Client: The target is the hemerythrin domain-containing protein from Treponema pectinovorum: MNTDLYISKHRIVQEYLQTIDKLAKQGVKENAAEIALNINKMTGIIKMHLASEDKLLYPELLASKSENVKKITKQYMDEMGDLYKAYGNFAEEFRTPSKIEENSQKFVESFKAVEAALNTRIAREERELYPLAE

The starting minibinder is: MKKKRKFTFKVDLDNGDFDKDEVYDQLKNSSKIFKLVFTALDSLVVEFSKYFDGKLPDEGPIDVPDYPNAKVKYKYDKEKGELTLELEIEE

Backbone model:
């Protein structure tokens, strides 16, 4: 299958992460409304991305005759659940500008953890998982 | 032979939000049509995320990877939150 849409969503998520990082460095409290907007839009892309993986990518990979491909795919599926839960907690905690303003230091720390986790997962998918579908 | 299909969904393309279970329920009888429609929705979410300033038209063609025998057109009514997909599949 063609993985270009999956990679496109990765780049869109990474652009949101970079924008949020820039806004936070310029001033979390001053930019809280714009940060919240970018988090909400990034969340929509992440949800679509996971749905596409769950409904299209994973079923194709699990139909592989290769036991190694199936094993790797099941590992990625299991790990995604924990990552998505952690992201969801972050996105809900910082859903609004006031929640970001009230806990600006916690926001910075939480965002850095989420950014690192998302970028690590993105790199693993592109280097290991997606080549198995190509 | 050409096959034409039309599907309408409740969608918020600005936020990439739609009822995935509704999509499954409408399309569960055809795994090929389901994959095509879901890929078209995915393509639209990607394209709408790139054009926040309203430059993307409310209707037009959309490229759908892996389906060279299919032509897909969309019509998006933002006020109603409705997306219509028209599929033309050549076999």
């Amino acid at each position: 299958m063609n993985t270009d849409l999956y990679i496109s969503k990765h780049r869109i998520v990474q652009e949101y992460l970079q924008t949020i990082d820039k806004l936070a460095k310029q001033g979390v409290k001053e930019n809280a409304a714009e940060i919240a907007l970018n988090i909400n839009k990034m969340t929509g892309i992440i949800k679509m991305h996971l749905a596409s993986e769950d409904k299209l990518l994973y079923p194709e990979l699990l139909a592989s005759k290769s036991e190694n491909v199936k094993k790797i795919t099941k590992q990625y599926m299991d790990e995604m659940g924990d990552l998505y839960k952690a992201y969801g907690n972050f996105a809900e905690e910082f859903r609004t500008p006031s929640k970001i303003e009230e806990n600006s230091q916690k926001f910075v720390e939480s965002f850095k953890a989420v950014e690192a986790a998302l970028n690590t997962r993105i790199a693993r998918e592109e280097r290991e998982l997606y080549p198995l579908a190509e | 032979m050409k096959k034409k299909r039309k599907f309408t969904f409740k969608v918020d393309l600005d936020n990439g939000d739609f009822d995935k279970d509704e999509v499954y329920d409408q399309l569960k009888n055809s795994s090929k049509i389901f994959k095509l429609v879901f890929t078209a929705l995915d393509s639209l979410v990607v394209e709408f995320s790139k054009y926040f300033d309203g430059k993307l038209p409310d209707e037009g063609p959309i490229d759908v990877p892996d389906y060279p025998n299919a032509k897909v057109k969309y019509k998006y009514d933002k006020e109603k939150g409705e997306l219509t997909l028209e599929l033309e599949i050549e076999e």

Consultant: Every structure and outcome here comes from prediction, with no laboratory measurement behind it.

Client: What happens with Phe52His and Asn69Asp in the binder?

Consultant: The mutant comes out ahead in the prediction and becomes the incumbent. Both are loop positions. Phe52 only grazed target Tyr16, and His52, Asn69 and Asp69 make no lasting contact, so the interface doesn't explain the gain.

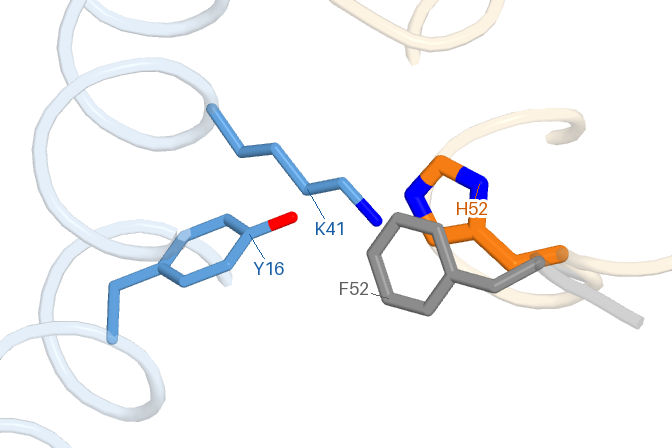
Phe52His near target Tyr16 and Lys41, with the old side chain gray, the new one orange and target residues blue. Only one of the repeated predictions is pictured each time, with dashes for its possible hydrogen bonds; only those that persist from model to model count as bonds in the text.

Client: And Glu59Ser?

Consultant: It is predicted to be tolerated, with no real change, so the incumbent stays. Neither side chain engages the target from this spot on strand 2.

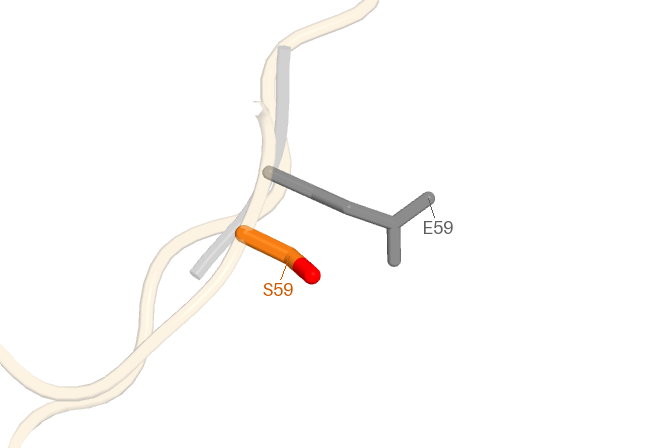
Glu59Ser, with no target residue close enough to draw.

Client: What about Asp66Thr?

Consultant: That is expected to reduce affinity. From its loop, Asp66 rests against target Met1 and Asn2 and hydrogen-bonds to the Asn2 backbone. Threonine only brushes Asn2, probably lacking the carboxylate's reach, and binder Pro65 loses that residue too.

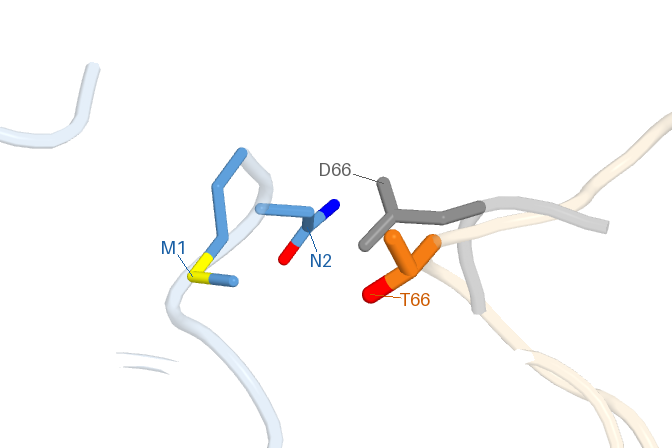
Asp66Thr beside target Met1 and Asn2.

Client: How do Phe18Tyr, Phe34Tyr and Ser43Ile fare together?

Consultant: They come out far behind in the prediction. In the incumbent, loop residue Phe18 lies against target Met48, while on helix 2 Phe34 meets target Lys55 and Ser43 meets target Leu5. Added hydroxyls or a branched side chain may fit poorly, but the mutant has no reliable placement to inspect.

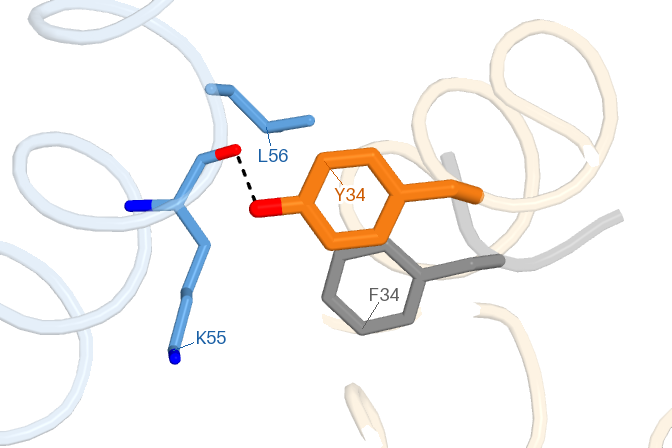
Phe34Tyr with target Lys55 and Leu56.

Client: Suppose we take Phe38Arg, Val45Leu and Ser49Asn.

Consultant: The set is predicted to be severely damaging, and its docking is uncertain. Along helix 2, Phe38 covers target Met48, Ala51, Ser52 and Leu56, Val45 touches target Met48, and Ser49 touches target Ile12. Putting a charge on that largely nonpolar patch makes Arg38 a plausible culprit, though it isn't isolated.

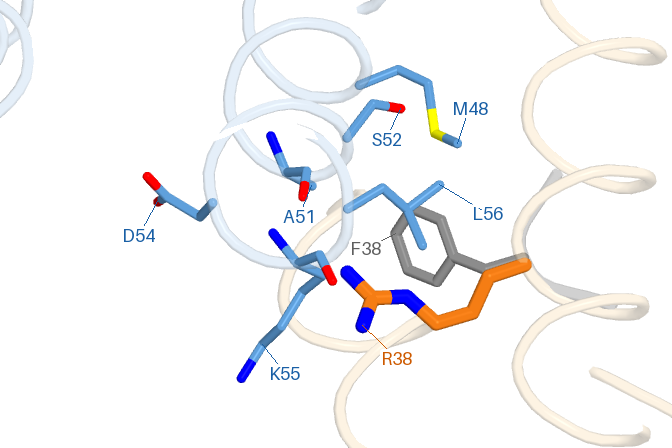
Phe38Arg laid onto the earlier pose, with target Met48, Ala51, Ser52, Asp54, Lys55 and Leu56.

Client: What do Lys35Met and Thr39Met do?

Consultant: They are expected to reduce affinity sharply. On helix 2, Lys35 leans on target Leu56, and Thr39 skims target Leu5 and Leu56. Methionine might seem suited to leucines, yet no trustworthy complex emerges, and the contacts don't say why.

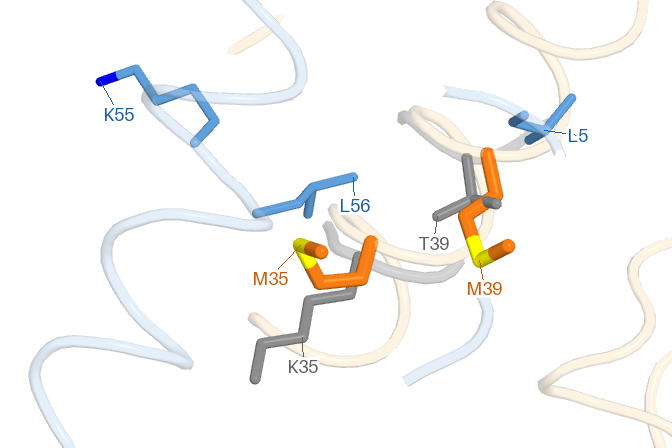
Lys35Met and Thr39Met laid onto the earlier pose, with target Leu5, Lys55 and Leu56.

Client: And Tyr24Trp with Lys35Asp?

Consultant: This pair falls far behind in the prediction, with no dependable binding arrangement. Tryptophan adds bulk where helix 1 meets target Lys55, and aspartate removes the long carbon stretch that lay on target Leu56. Either could be responsible.

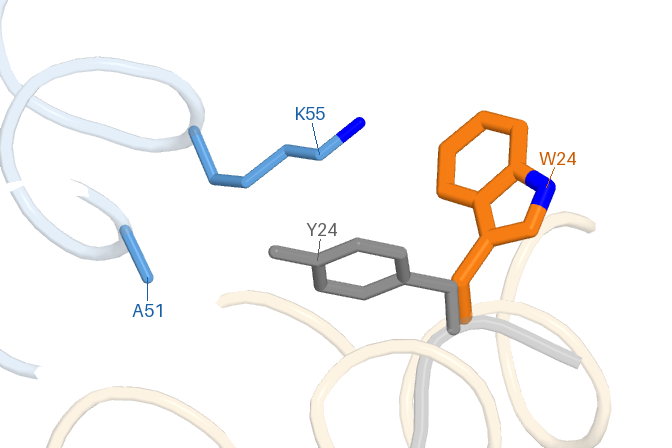
Tyr24Trp laid onto the earlier pose, with target Ala51 and Lys55.

Client: How about Phe38Leu and Pro65Leu?

Consultant: The mutant is predicted to be damaging. Leu38 touches target Met48, Lys55 and Leu56 but gives up Ala51 and Ser52, suggesting that a broad ring fills the site better. In the loop, Leu65 keeps target Leu5 but loses Asn2, so the blame may be shared.

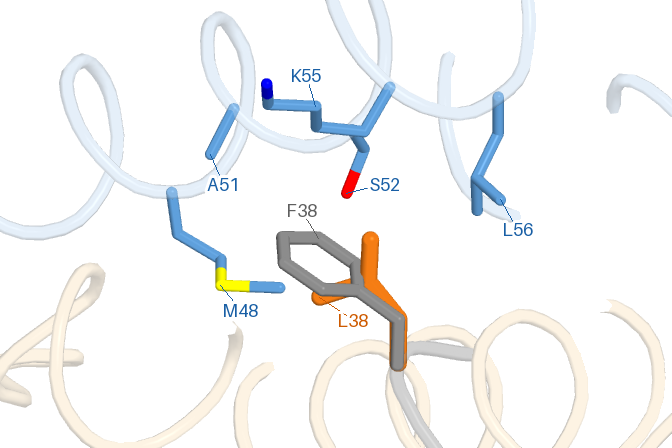
Phe38Leu among target Met48, Ala51, Ser52, Lys55 and Leu56.

Client: What does Tyr24Phe do alone?

Consultant: It comes out level in the prediction and isn't kept. Without the hydroxyl, the ring loses steady contact with target Lys55, while binder Phe38 picks that residue up. The tyrosine's packing apparently contributes little, or is easily replaced.

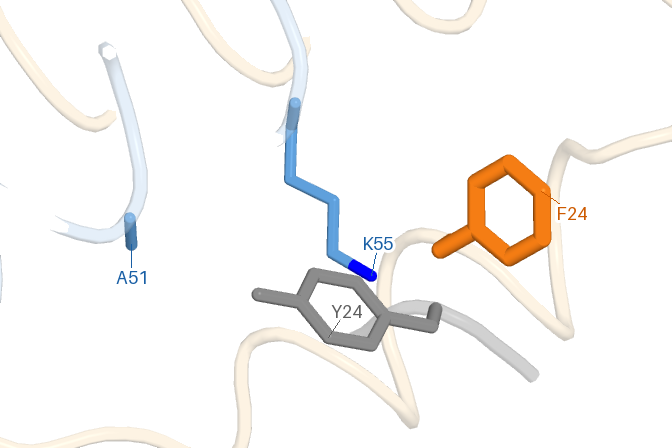
Tyr24Phe near target Ala51 and Lys55.

Client: And Val46Asp?

Consultant: A large drop in affinity is expected, and the binder can no longer be placed with confidence. Val46, on helix 2, nestles against target Leu5 and Lys9. Despite the nearby positive charge, the site seems to need nonpolar packing, and burying a carboxylate is costly.

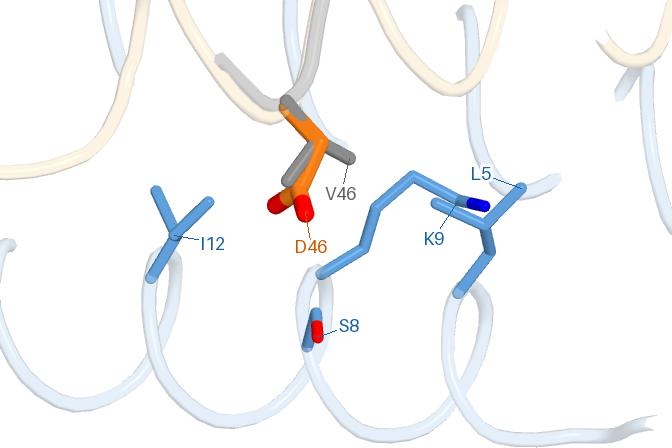
Val46Asp laid onto the earlier pose, with target Leu5, Ser8, Lys9 and Ile12.

Client: What about Tyr24Gln?

Consultant: It is predicted to be advantageous, and becomes the incumbent. Where tyrosine only packed against target Lys55, glutamine also hydrogen-bonds to it, and binder Asp21 gains a salt bridge to the same lysine. Binder Phe38 reaches it too, and binder Lys20 meets target Met48. A flexible amide probably suits the lysine's charged tip better than a ring.

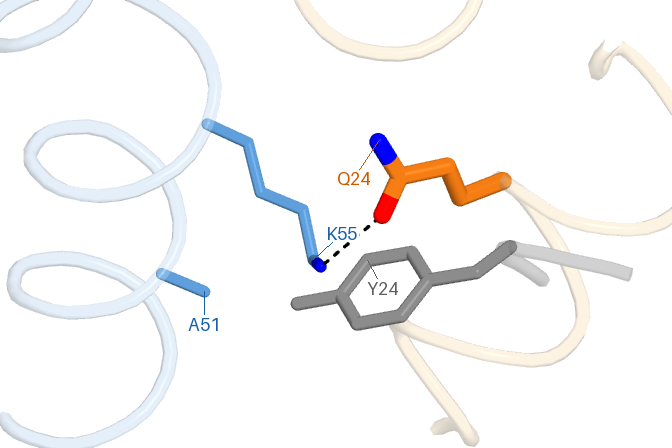
Tyr24Gln near target Ala51 and Lys55.

Client: How do Gln24Ala, Ser43Leu and Asp66Glu compare?

Consultant: They come out behind in the prediction. Ala24 still touches target Lys55 but cannot hydrogen-bond to it, Leu43 keeps target Leu5, and Glu66 loses the backbone bond to target Asn2. Binder Phe38 also slips off target Met48 and Ala51. New polar contacts to target Lys41 and Lys47 apparently don't compensate.

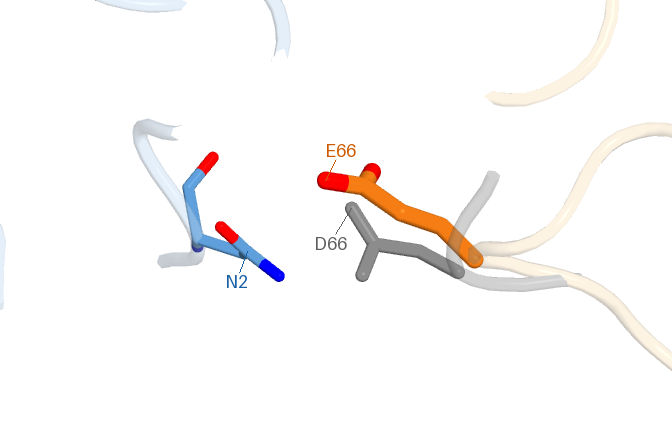
Asp66Glu with target Asn2, the old binder laid onto the new pose.

Client: What happens with Ser49Tyr?

Consultant: It is expected to reduce affinity. Serine hardly reaches target Ile12 and Ile45, whereas tyrosine lies against target Ile12, Glu15 and Tyr16 and hydrogen-bonds to Glu15. However, binder Val46 shifts from target Lys9 to Ser8, so the ring may disturb how helix 2 sits.

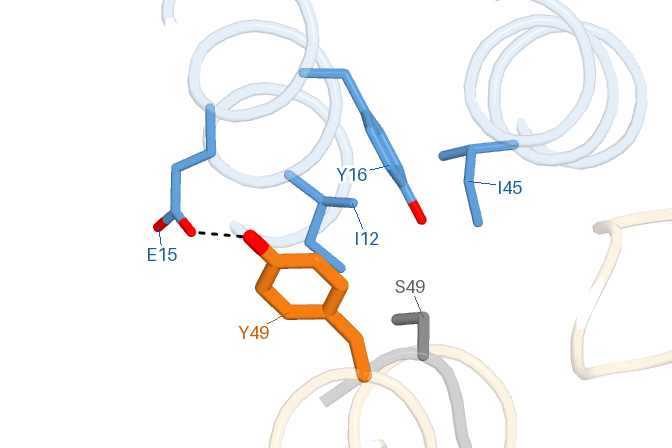
Ser49Tyr with target Ile12, Glu15, Tyr16 and Ile45.

Client: And Lys20Phe, Ser43Ala and Val46Ala?

Consultant: Together they are predicted to be very damaging. On helix 1, Phe20 retains lysine's contacts with target Met48 and Ala51, but both alanines barely reach target Leu5, and Ala46 leaves target Lys9. Binder Asp21 also loses its salt bridge. Thinner packing along helix 2 is a likely contributor.

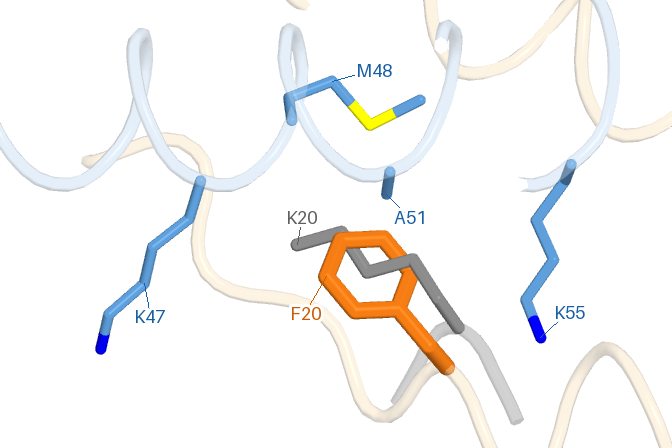
Lys20Phe with target Lys47, Met48, Ala51 and Lys55.

Client: What does Tyr51Pro do?

Consultant: This mutant comes out ahead in the prediction and is the new incumbent. Tyrosine had no stable contact from this loop, and proline just grazes target Glu15. Elsewhere, binder Asp14 and Asn15 gain hydrogen bonds to target Lys41, and binder Lys20 meets target Lys55. Proline restricts the backbone, so it may help indirectly by shaping the loop.

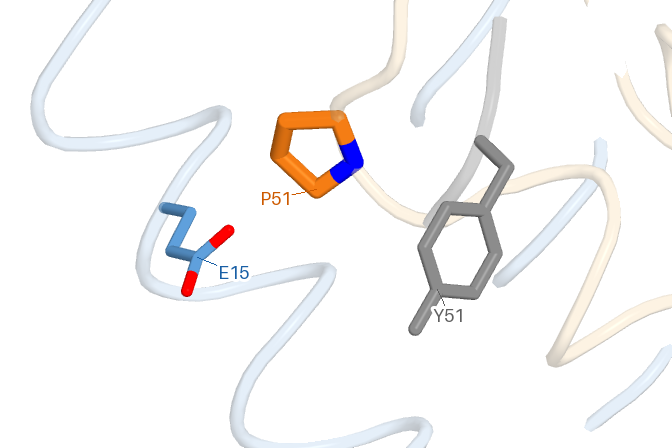
Tyr51Pro with target Glu15, the old binder laid onto the new pose.

Client: How does Ser49Tyr fare on this incumbent?

Consultant: It is expected to reduce affinity greatly. Ser49 now sits against target Ile12 and Ile45, while tyrosine contacts target Ile12, Tyr16 and Lys41. Binder Asn15 loses its bond to that lysine and binder Lys20 leaves target Met48, perhaps because the ring forces a readjustment.

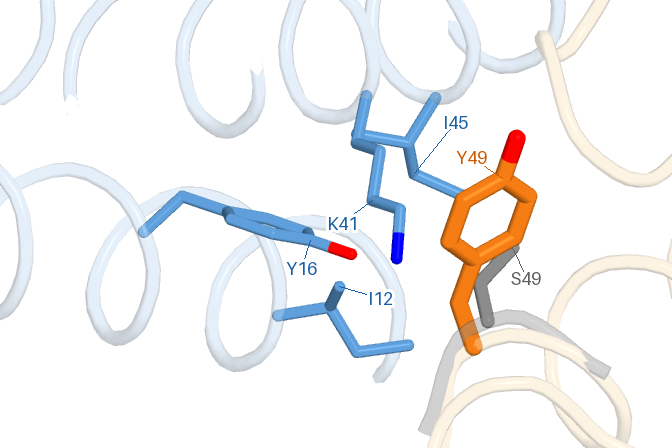
Ser49Tyr with target Ile12, Tyr16, Lys41 and Ile45.

Client: What about Asn15Leu, Asp21Ala and Asp66Glu?

Consultant: The prediction puts this mutant far behind. Leu15, in a loop, cannot keep the hydrogen bond to target Lys41, and Ala21 forfeits the salt bridge to target Lys55. Glu66 touches target Asn2 without bonding to its backbone. Each removes a polar anchor, so their costs can't be separated.

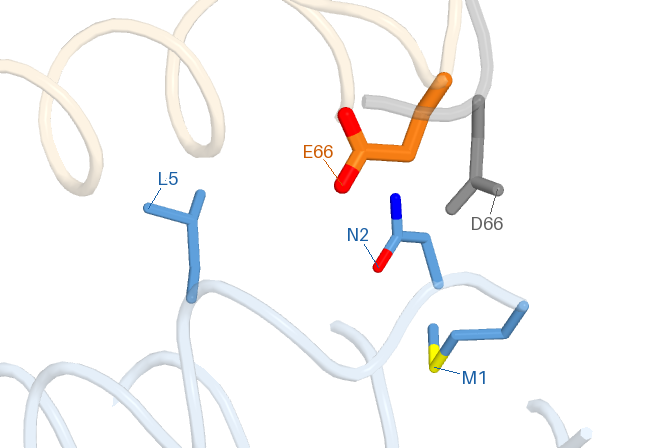
Asp66Glu with target Met1, Asn2 and Leu5.

Client: And Asp25Glu, Val45Phe and Ser49Tyr?

Consultant: The combination is predicted to be advantageous and is kept. Position 25, on helix 1, stays clear of the target, and Phe45 rests on target Met48 as valine did. Tyr49 now lies along target Lys41, Gly44 and Ile45, away from Ile12, with a backbone hydrogen bond to target Tyr16. Binder Asn15 and Asp17 engage target Lys47, while the hydrogen bonds to Lys41 disappear. Since Tyr49 alone fared badly, its partners matter. Phe45, a helical turn away, may redirect it, but that is an inference.

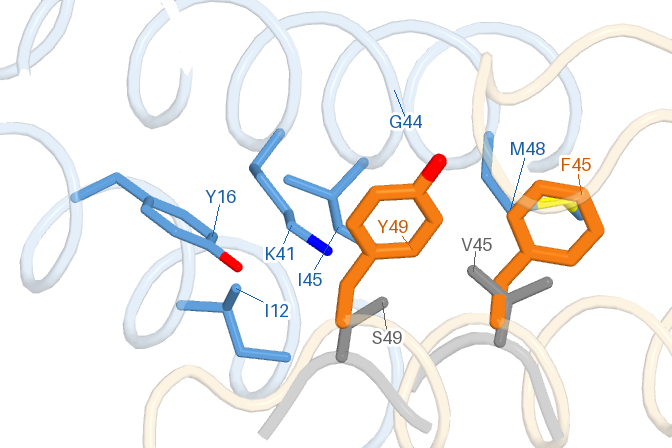
Ser49Tyr and Val45Phe with target Ile12, Tyr16, Lys41, Gly44, Ile45 and Met48.

Client: Which design is best overall?

Consultant: That last mutant, which comes out far ahead of the start in the prediction, with a confidently modelled interface. It carries Tyr24Gln, Asp25Glu, Val45Phe, Ser49Tyr, Tyr51Pro, Phe52His and Asn69Asp.

Its sequence is: MKKKRKFTFKVDLDNGDFDKDEVQEQLKNSSKIFKLVFTALDSLFVEFYKPHDGKLPDEGPIDVPDYPDAKVKYKYDKEKGELTLELEIEE

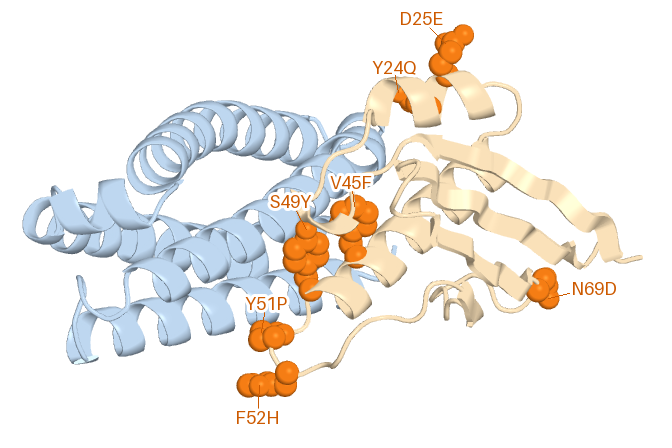
The final complex, with the target pale blue, the binder pale orange and side chains that differ from the start as orange spheres.

Client: So what does this target want from a binder?

Consultant: The predictions favor a nonpolar core, with binder Phe18, Phe38 and Phe45 around target Met48, and Val46 against target Lys9 and Ile12. Polar anchors surround it. Binder Gln24 and Asp21 hold target Lys55, Asp17 pairs with target Lys47, Asp42 pairs with target Lys9, and the short Asp66 bonds to target Asn2. Asp17 and Asp42 were never varied, so their case rests on contacts alone. Proline is favored at binder position 51, and tyrosine at 49 only in the company of Phe45 and Glu25.

The predictions argue against aspartate at binder position 46, threonine at 66 and a lone tyrosine at 49. More tentatively, since these changes came in groups, they disfavor replacing binder Phe38 or Lys35, shrinking Val46, or stripping away the polar anchors.